User: I have two sequences, and I want to learn what improves the second one as a binder for the first.
The target, ribonuclease VapC from Gammaproteobacteria: MLVDTDVLIWSFRGRESARAAIDEASPVALSIITYMELVQGVHNKVELQRLRASIRTQDWQIAGLTEEVGARATTYVEAYALSDGLGLADALIAATATLRGDALLTGNTRHYRCIPGLVLVSYVPD
The starting binder, a nanobody: QVQLVESGGGLVQAGGSLRLSCAASGRTDYGISMGWFRQAPGKEREFVAVVYLLFGSTDYAHSVKGRFTISRDNAKNTVYLQMNSLKPEDTAVYYCAVRSLHSPYGVFDYWGQGTQVTVSS

Backbone model:
């Protein structure tokens, strides 16, 4: 299952419900966009190393950007940016999920509901 | 569409303490850091303290180190600024701010309206 950035942030902040949701989503993958967003959230190189070690210890897969991901994300942005406010990062994450045939675990189902064929698993913070 | 509401400001004598709170509502689940800034009359807004939300590390302006403590509520998008040993130089409007994941150039993109702190001698 592909795990969205918000669920991972809640898990790192120590919310047990997010950790449980991620454990249930095994095997876990994240978009490289999600990885880059997490990197923007670290303070220094020590925290960057903690982030990398957590990903390695949990054996989470990072899904890279391919030509096909870029093309599909472009199609989503053209279709939904004006009508639904679909953002660049969300489009790339959604394209990664749909091209892999993965469901997306997210707390932001409203961001993604416009995308046809994307299976959403909702996380609601307790 | 993040809304930030500061509280806890007021008048205090030098050497006293205040605790500021900042409650974030709306689309706050993408916040990567939250912080406090202040602006005294006729001066530029200056950094006070920040907490990085991923691992909880903090940073402080040199002028407040050892006197001020930023903390967070892990269950809510709420941060606190405990201000001890207050000095007249700490008199300012204090602003809460959030840096979101999608902020251009990594700037704080959401700001509160501010709360007045006045330290009398």
């Amino acid at each position: 299952m592909l795990v969205d950035t918000d669920v991972l942030i809640w898990s790192f902040r120590g919310r047990e419900s997010a950790r449980a949701a991620i454990d249930e989503a095994s095997p876990v993958a994240l978009s490289i966009i999600t990885y880059m967003e997490l990197v923007q959230g670290v303070h220094n190189k020590v925290e960057l190393q903690r982030l990398r070690a957590s990903i390695r210890t949990q054996d989470w897969q990072i899904a890279g950007l391919t030509e096909e991901v870029g093309a599909r994300a472009t199609t989503y942005v053209e279709a939904y940016a004006l009508s639904d406010g679909l953002g660049l990062a969300d489009a790339l994450i959604a394209a990664t999920a749909t091209l892999r045939g993965d469901a997306l675990l997210t707390g932001n189902t409203r961001h993604y509901r416009c995308i046809p064929g994307l299976v959403l698993v909702s996380y609601v913070p307790d | 569409q993040v809304q930030l509401v500061e509280s806890g400001g007021g008048l205090v004598q030098a050497g006293g303490s205040l605790r500021l709170s900042c409650a974030a509502s709306g689309r706050t689940d993408y916040g990567i850091s939250m912080g406090w800034f202040r602006q005294a009359p006729g001066k530029e807004r200056e950094f006070v303290a920040v907490v990085y939300l991923l691992f909880g590390s903090t940073d402080y302006a040199h002028s407040v180190k050892g006197r001020f403590t930023i903390s967070r509520d892990n269950a809510k998008n709420t941060v606190y600024l405990q201000m001890n040993s207050l000095k007249p130089e700490d008199t300012a409007v204090y602003y809460c701010a959030v840096r979101s994941l999608h902020s251009p150039y990594g700037v704080f993109d959401y700001w509160g309206q501010g709360t007045q702190v006045t330290v009398s001698s």
Where does the binder sit?

Advisor: It sits mostly on target helices, with a few loop residues at the edge. Numbering simply runs along each chain as shown, not by an antibody scheme. In the starting model, CDR1 lies near the target's Asp6, Gln40, Gly41 and Asn108. CDR2 covers a greasy patch of Ile9, Phe12 and Leu51, bordered by Arg13, His43 and Glu47. CDR3 reaches Thr5 and Glu37. Everything here, structures and binding effects alike, is predicted by computation; nothing was measured.

User: Take a variant with G31R and I32S in CDR1 plus Y52R and L53R in CDR2. Would these mutations be considered an affinity-maturing change?

Advisor: No, they are predicted to erode affinity, and by a lot. In the parent sequence, Ile32 rests on the target's Gln40 and Gly41, Tyr52 on His43 and Leu53 on Arg13, while Gly31 only grazes Ile9. With all four changed, the model finds no placement it can trust. One likely factor is the three added arginines, which bring positive charge to a site that already holds Arg13. The parent sequence stays as it was.

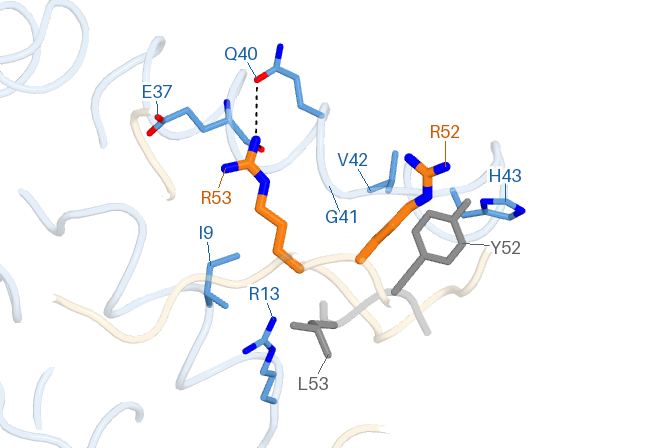
Binder mutations L53R and Y52R, with the old side chains in gray, the new ones in orange and target residues, including Arg13 and His43, in blue. Each close-up shows one of several predicted models, with close polar atoms joined by dashes; the text counts only contacts that most of the models share.

User: Could G31L, in CDR1, cost the binder some of its grip on the target?

Advisor: No, the predicted grip tightens. Gly31 hardly reaches the target, whereas Leu31 makes a backbone hydrogen bond to Arg13, as does neighboring Thr28. Tyr30 now rests on Thr5 and Ile9. Contacts from Arg27 to His111 and from Ala75 to Arg15 are lost. Leucine probably helps by resettling CDR1, since its side chain shows no contact of its own. This variant becomes the parent sequence.

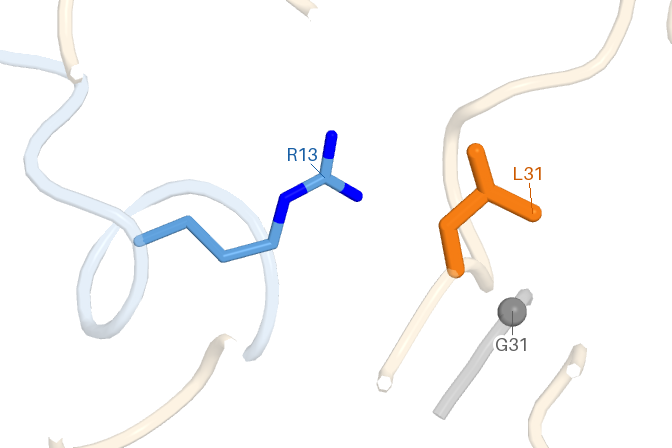
Binder mutation G31L beside the target's Arg13.

User: Describe the change in predicted affinity resulting from D29Y, also in CDR1.

Advisor: Predicted affinity falls. Asp29 sits uncomfortably close to the target's Asp6, a like charge, but it also touches Trp10 and hydrogen-bonds to Asn108. Tyr29 keeps those last two contacts and lies against Asp6. However, Thr28 loses its backbone bond to Arg13, and Tyr30 leaves Thr5 and Asp6. The bulky ring may be crowding its neighbors. The parent sequence is kept.

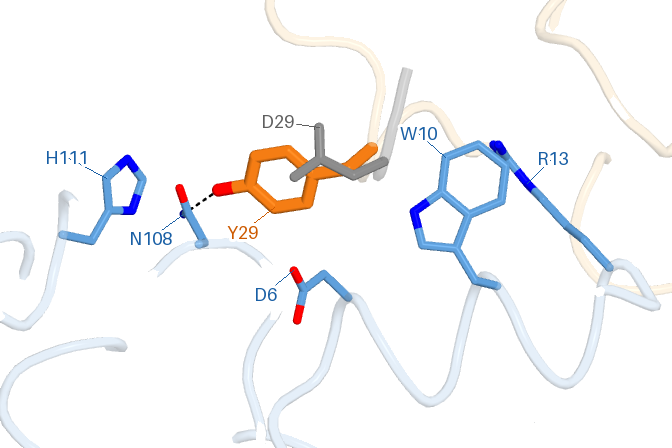
Binder mutation D29Y near the target's Asp6, Trp10 and Asn108.

User: Claim: the variant with L53H, L54V and F55L in CDR2 and H102P in CDR3 is a better binder than the parent sequence. Agree or disagree?

Advisor: Disagree; it is predicted to bind much worse. Leu53 covers Arg13, Leu54 sits on Ile9, Phe12 and Gly41, and Phe55 fills the space around Phe12, Val42, Glu47, Arg50 and Leu51. His102 hydrogen-bonds to Glu37. The variant gives no dependable pose. Trimming Leu54 and removing the ring at position 55 probably weakens the greasy contact with Phe12, though the four effects can't be separated. The parent sequence stands.

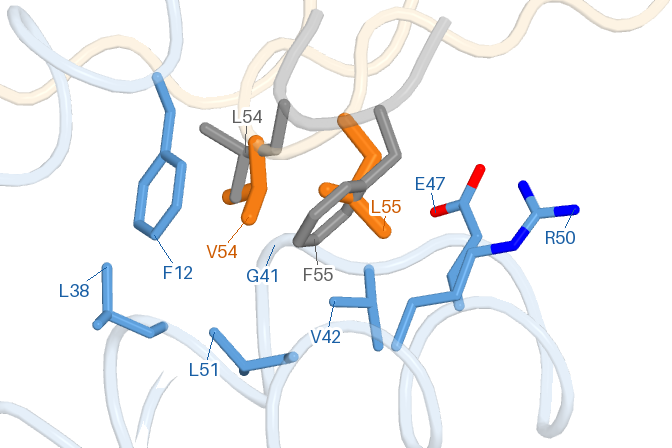
Binder mutations L54V and F55L near the target's Phe12, Glu47, Arg50 and Leu51.

User: How does binding shift, if at all, with D59S, at the end of CDR2?

Advisor: It isn't predicted to shift. Asp59 hydrogen-bonds to the target's His43, and Ser59 does too. Both side chains are polar, which probably explains why the swap is tolerated. With no gain, the parent sequence remains.

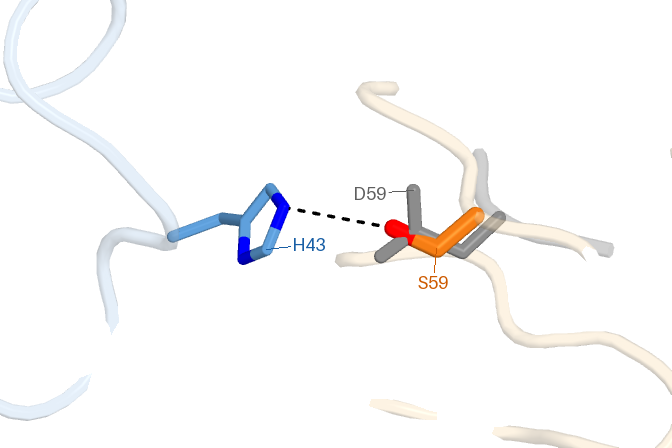
Binder mutation D59S beside the target's His43.

User: Does S57K, in CDR2, damage the interface between this binder and the target?

Advisor: Yes, predicted binding suffers badly. Ser57 rests on His43 and hydrogen-bonds to Glu47 through both its backbone and its side chain. With Lys57, no reliable pose emerges. Lysine's charge is opposite to that of Glu47, so size is the likelier problem: a long side chain replaces a very small one. The parent sequence is unchanged.

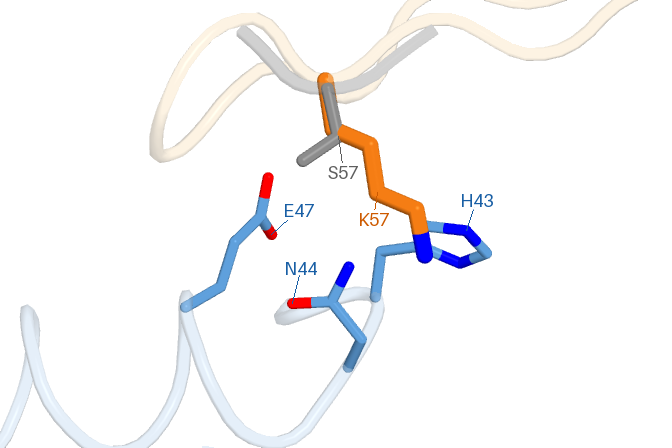
Binder mutation S57K, laid onto the earlier design's pose, near the target's His43, Asn44 and Glu47.

User: Would I32V, in CDR1, be considered an affinity-maturing change?

Advisor: Yes, it is predicted to mature affinity. Ile32 and Val32 both rest on the target's Gly41. The difference shows up elsewhere: Tyr105 in CDR3 now lies on His43 and hydrogen-bonds to its backbone. In exchange, Phe55 leaves Val42 and Ser57 loses its backbone bond to Glu47. The slightly smaller valine may let the loops settle more favorably. This variant is the new parent sequence.

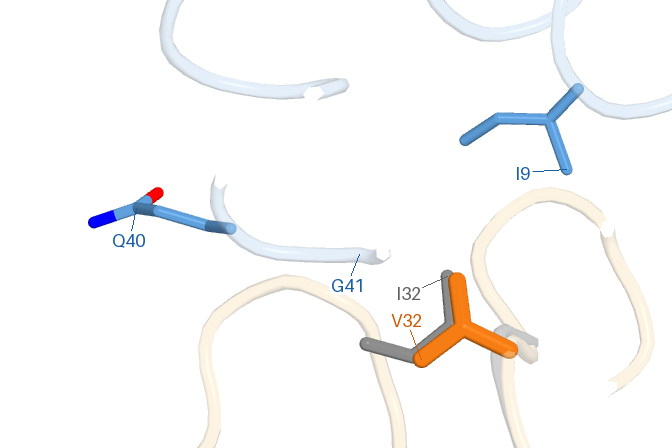
Binder mutation I32V near the target's Gln40 and Gly41.

User: Could V32I, L53S and L54I, together with L101M in CDR3, cost the binder some of its grip on the target?

Advisor: Yes, the predicted grip loosens greatly. Ile32 and Ile54 keep the contacts of the residues they replace, and Met101 stays on Glu37 while trading Gln40 for Thr5. Ser53, though, hardly reaches Arg13, probably because it is too short. Thr28 also loses its backbone bond to Arg13, and Tyr30 leaves Thr5 and Ile9. No single mutation can be blamed. The parent sequence is retained.

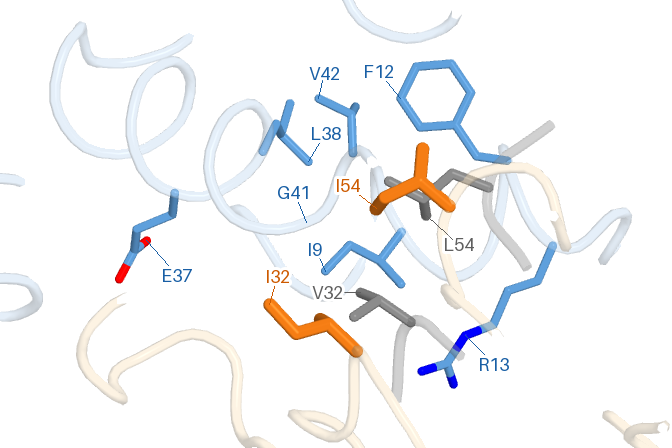
Binder mutations L54I and V32I near the target's Ile9, Phe12 and Gly41.

User: Describe the change in predicted affinity resulting from L54F alone.

Advisor: Predicted affinity holds steady. Leu54 touches Ile9, Phe12 and Gly41; Phe54 keeps all three and adds Leu38 and Val42. Arg99 also gains a hydrogen bond to His43. Against that, Tyr30 leaves Thr5 and Phe55 loses its backbone bond to Arg50. These gains and losses may offset each other. The parent sequence stays.

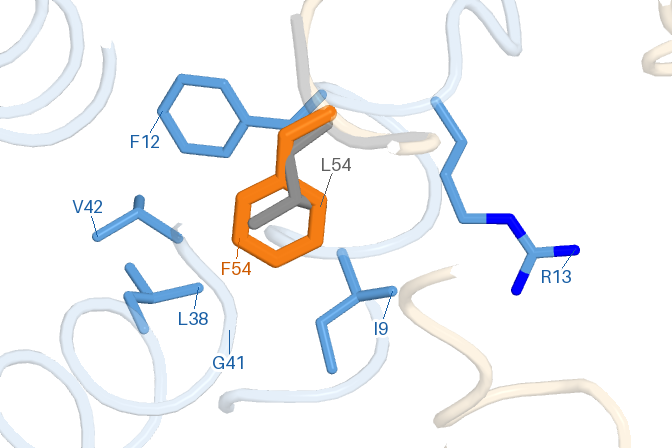
Binder mutation L54F near the target's Ile9, Phe12, Leu38 and Val42.

User: Claim: the variant with L31Y, V32A, Y52I and F55R is a better binder than the parent sequence. Agree or disagree?

Advisor: Disagree; it is predicted to bind far worse. The parent sequence has Leu31 bonded through its backbone to Arg13, Val32 on Gly41, Tyr52 on His43 and Phe55 among Phe12, Glu47, Arg50 and Leu51. The variant has no pose worth trusting. Arg55 is a plausible culprit, as it would put a positive charge by greasy Phe12 and Leu51 and near Arg50, but the mutations came together. The parent sequence carries on.

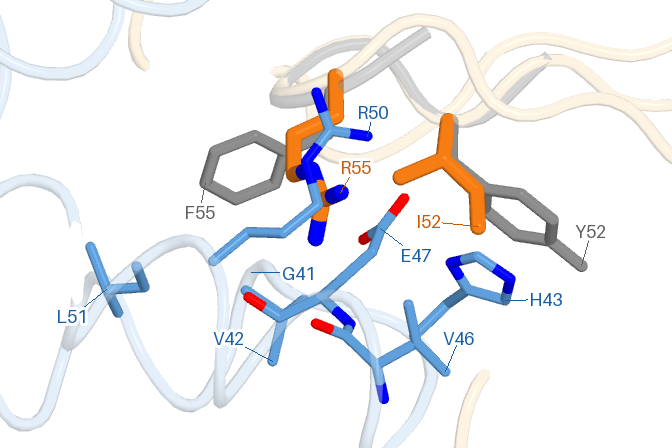
Binder mutations F55R and Y52I, laid onto the earlier design's pose, near the target's His43, Glu47, Arg50 and Leu51.

User: How does binding shift, if at all, with D29S, Y52G, L54F and S100T combined?

Advisor: It is predicted to shift upward. Ser29 stays on Trp10 and hydrogen-bonds to it, giving up the bond to Asn108. Gly52 drops Tyr52's contact with His43, but Val50 and Ser57 now rest there, and Ser57 regains its backbone bond to Glu47. Phe54 spans Ile9, Phe12, Arg13, Leu38 and Gly41. Position 100 in CDR3 has no steady contact either way. Removing Asp29's like charge near Asp6 may help, but the gain can't be assigned; L54F alone was neutral. This variant becomes the parent sequence.

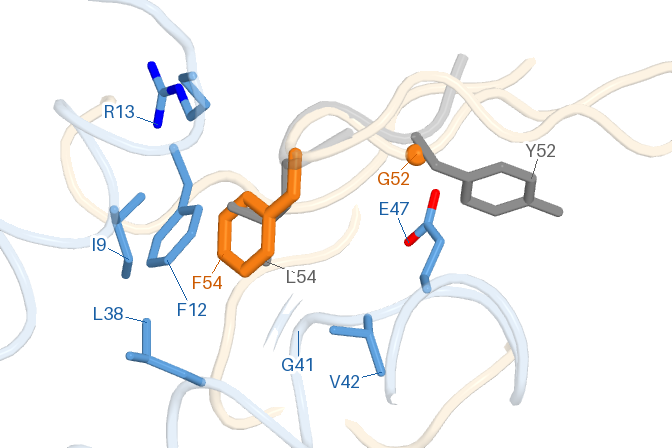
Binder mutations L54F and Y52G near the target's Ile9, Phe12, Leu38 and Glu47.

User: Do T28V, S29Y, Y30E and V32A, all in CDR1, damage the interface between this binder and the target?

Advisor: Yes, predicted binding suffers heavily. Val28 keeps the backbone bond to Arg13 and touches Trp10, and Ala32 stays on Gly41. Tyr29 lies on Asp6 and Trp10 but loses Ser29's hydrogen bond. Tyr30 had rested on Asp6 and Ile9 and bonded to Asn108; Glu30 holds nothing steadily. Its negative charge probably suits the area around Asp6 poorly, though the mutations aren't separated. The parent sequence stays.

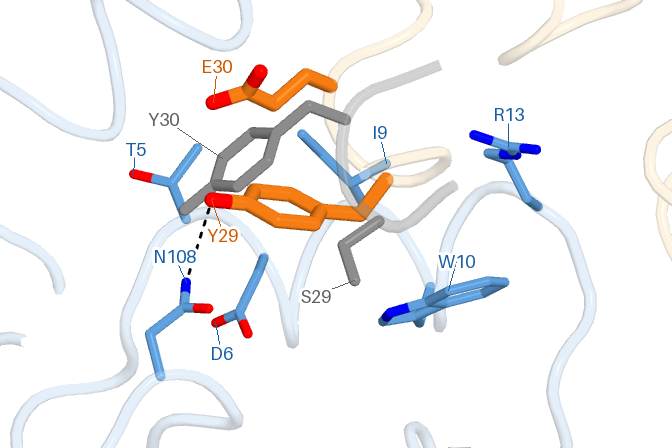
Binder mutations S29Y and Y30E near the target's Asp6, Ile9, Trp10 and Asn108.

User: Would T28Q, L31Q, V32T and L53S be considered an affinity-maturing change?

Advisor: No, together they are predicted to erode affinity severely. Gln28 touches Trp10 but loses its backbone bond to Arg13. Gln31 and Ser53 only skim Arg13, while Thr32 remains on Gly41. Ser57 gains a hydrogen bond to Asn44 but leaves His43. The likely reason is a weaker hold on Arg13 at several points at once. The parent sequence is kept.

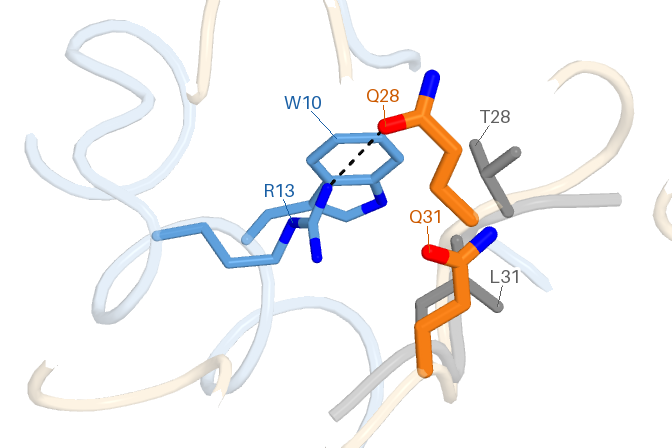
Binder mutations T28Q and L31Q near the target's Trp10 and Arg13.

User: Could H102R, in CDR3, cost the binder some of its grip on the target?

Advisor: No, the predicted grip stays about as before. His102 hydrogen-bonds to Glu37; Arg102 forms salt bridges with Glu37 and Asp90, as its positive charge allows. Yet Ser29 no longer rests on Trp10, Leu101 swaps Ile9 for Gln40, and Phe55 loses its backbone bond to Arg50. Those losses may cancel the new attraction. The parent sequence is unchanged.

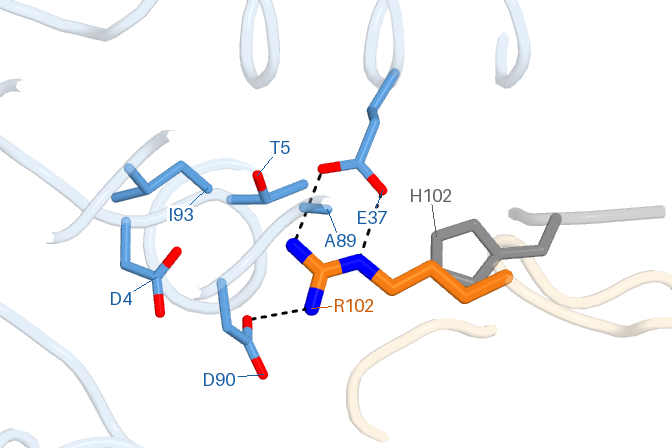
Binder mutation H102R near the target's Glu37 and Asp90.

User: Describe the change in predicted affinity resulting from F55Y.

Advisor: Predicted affinity holds steady. Tyr55 covers the same Phe12, Glu47, Arg50 and Leu51 as Phe55, losing only the backbone bond to Arg50. Keeping an aromatic ring is probably what matters. The parent sequence remains.

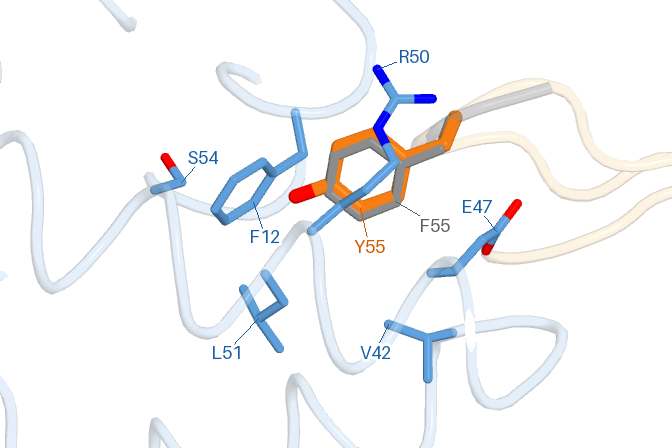
Binder mutation F55Y near the target's Phe12, Glu47, Arg50 and Leu51.

User: Claim: the variant with S29D, Y30G, G52Y and Y105S is a better binder than the parent sequence. Agree or disagree?

Advisor: Disagree; it is predicted to bind much worse. Asp29 still touches Trp10 but again faces Asp6 with a like charge. Gly30 loses Asp6 and Asn108 and just brushes Ile9. Tyr52 recovers His43, while Ser105 nearly loses it. Swapping two tyrosines for tiny residues probably strips away useful surface, though the shares are unknown. The parent sequence stands.

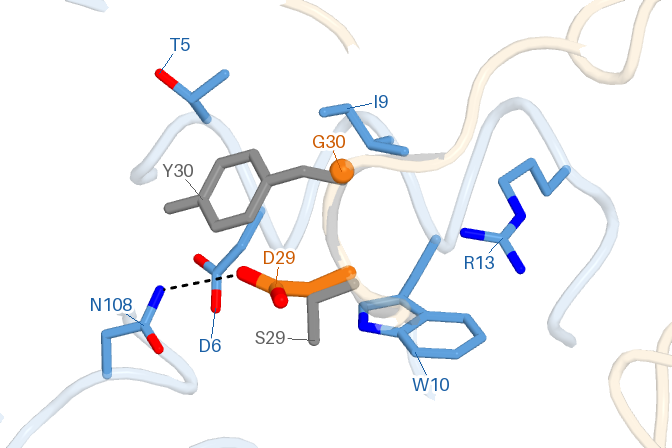
Binder mutations S29D and Y30G near the target's Asp6, Ile9, Trp10 and Asn108.

User: How does binding shift, if at all, with L53E?

Advisor: It is predicted to shift downward. Glu53 stays on Arg13 and adds a salt bridge, which looks attractive on paper. Meanwhile Leu31 loses its backbone bond to Arg13 and Phe54 moves off that residue. The new charge may disturb its neighbors, but the contacts don't fully explain the drop. The parent sequence stays.

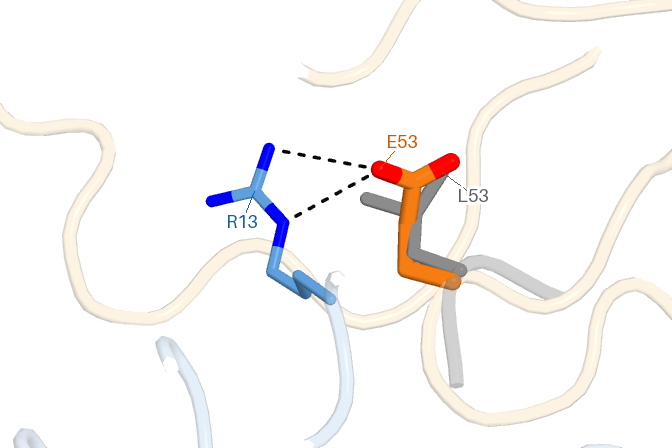
Binder mutation L53E beside the target's Arg13.

User: So which design comes out on top?

Advisor: The variant combining D29S, Y52G, L54F and S100T with the earlier G31L and I32V. It is predicted to bind far better than the starting design.
The best design: QVQLVESGGGLVQAGGSLRLSCAASGRTSYLVSMGWFRQAPGKEREFVAVVGLFFGSTDYAHSVKGRFTISRDNAKNTVYLQMNSLKPEDTAVYYCAVRTLHSPYGVFDYWGQGTQVTVSS

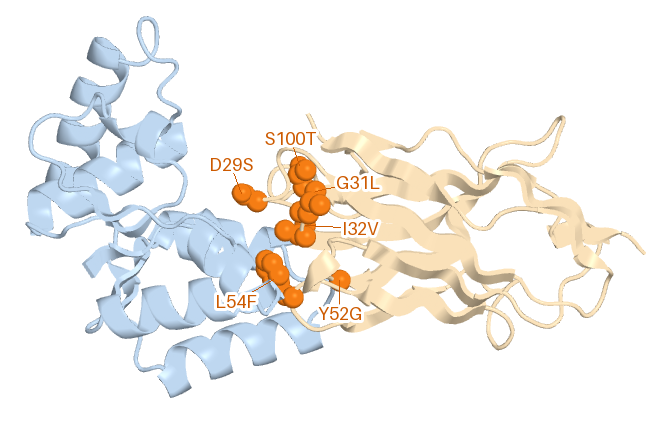
The whole final complex, with the target in pale blue, the binder in pale orange and the side chains that differ from the start as orange spheres.

User: What does this target want from a binder?

Advisor: The predictions favor a greasy, closely fitted CDR2. Position 55 wants an aromatic ring: Phe and Tyr score alike, while Leu and Arg appear only in losing groups. Position 54 accepts Leu or Phe. Position 53 favors Leu over Arg13; Glu alone is worse, and Arg, His and Ser all sit in losing groups. Position 57 wants small Ser beside Glu47, not Lys.

In CDR1, Leu31 beats Gly and Val32 beats Ile, each shown alone. Tyr30 looks worth keeping, since Glu and Gly occur only in losing combinations. At position 29, Tyr hurts in place of Asp, and small, uncharged Ser belongs to the best design, though its own share is untested. Avoid adding negative charge near Asp6 or positive charge near Arg13.

Positions 59 and 102 are forgiving: Asp or Ser at the first, His or Arg at the second. Position 52 remains unsettled, because Gly and Tyr were only compared within groups. The broader lesson is that a new contact, even a salt bridge, isn't predicted to help if its neighbors lose their hold.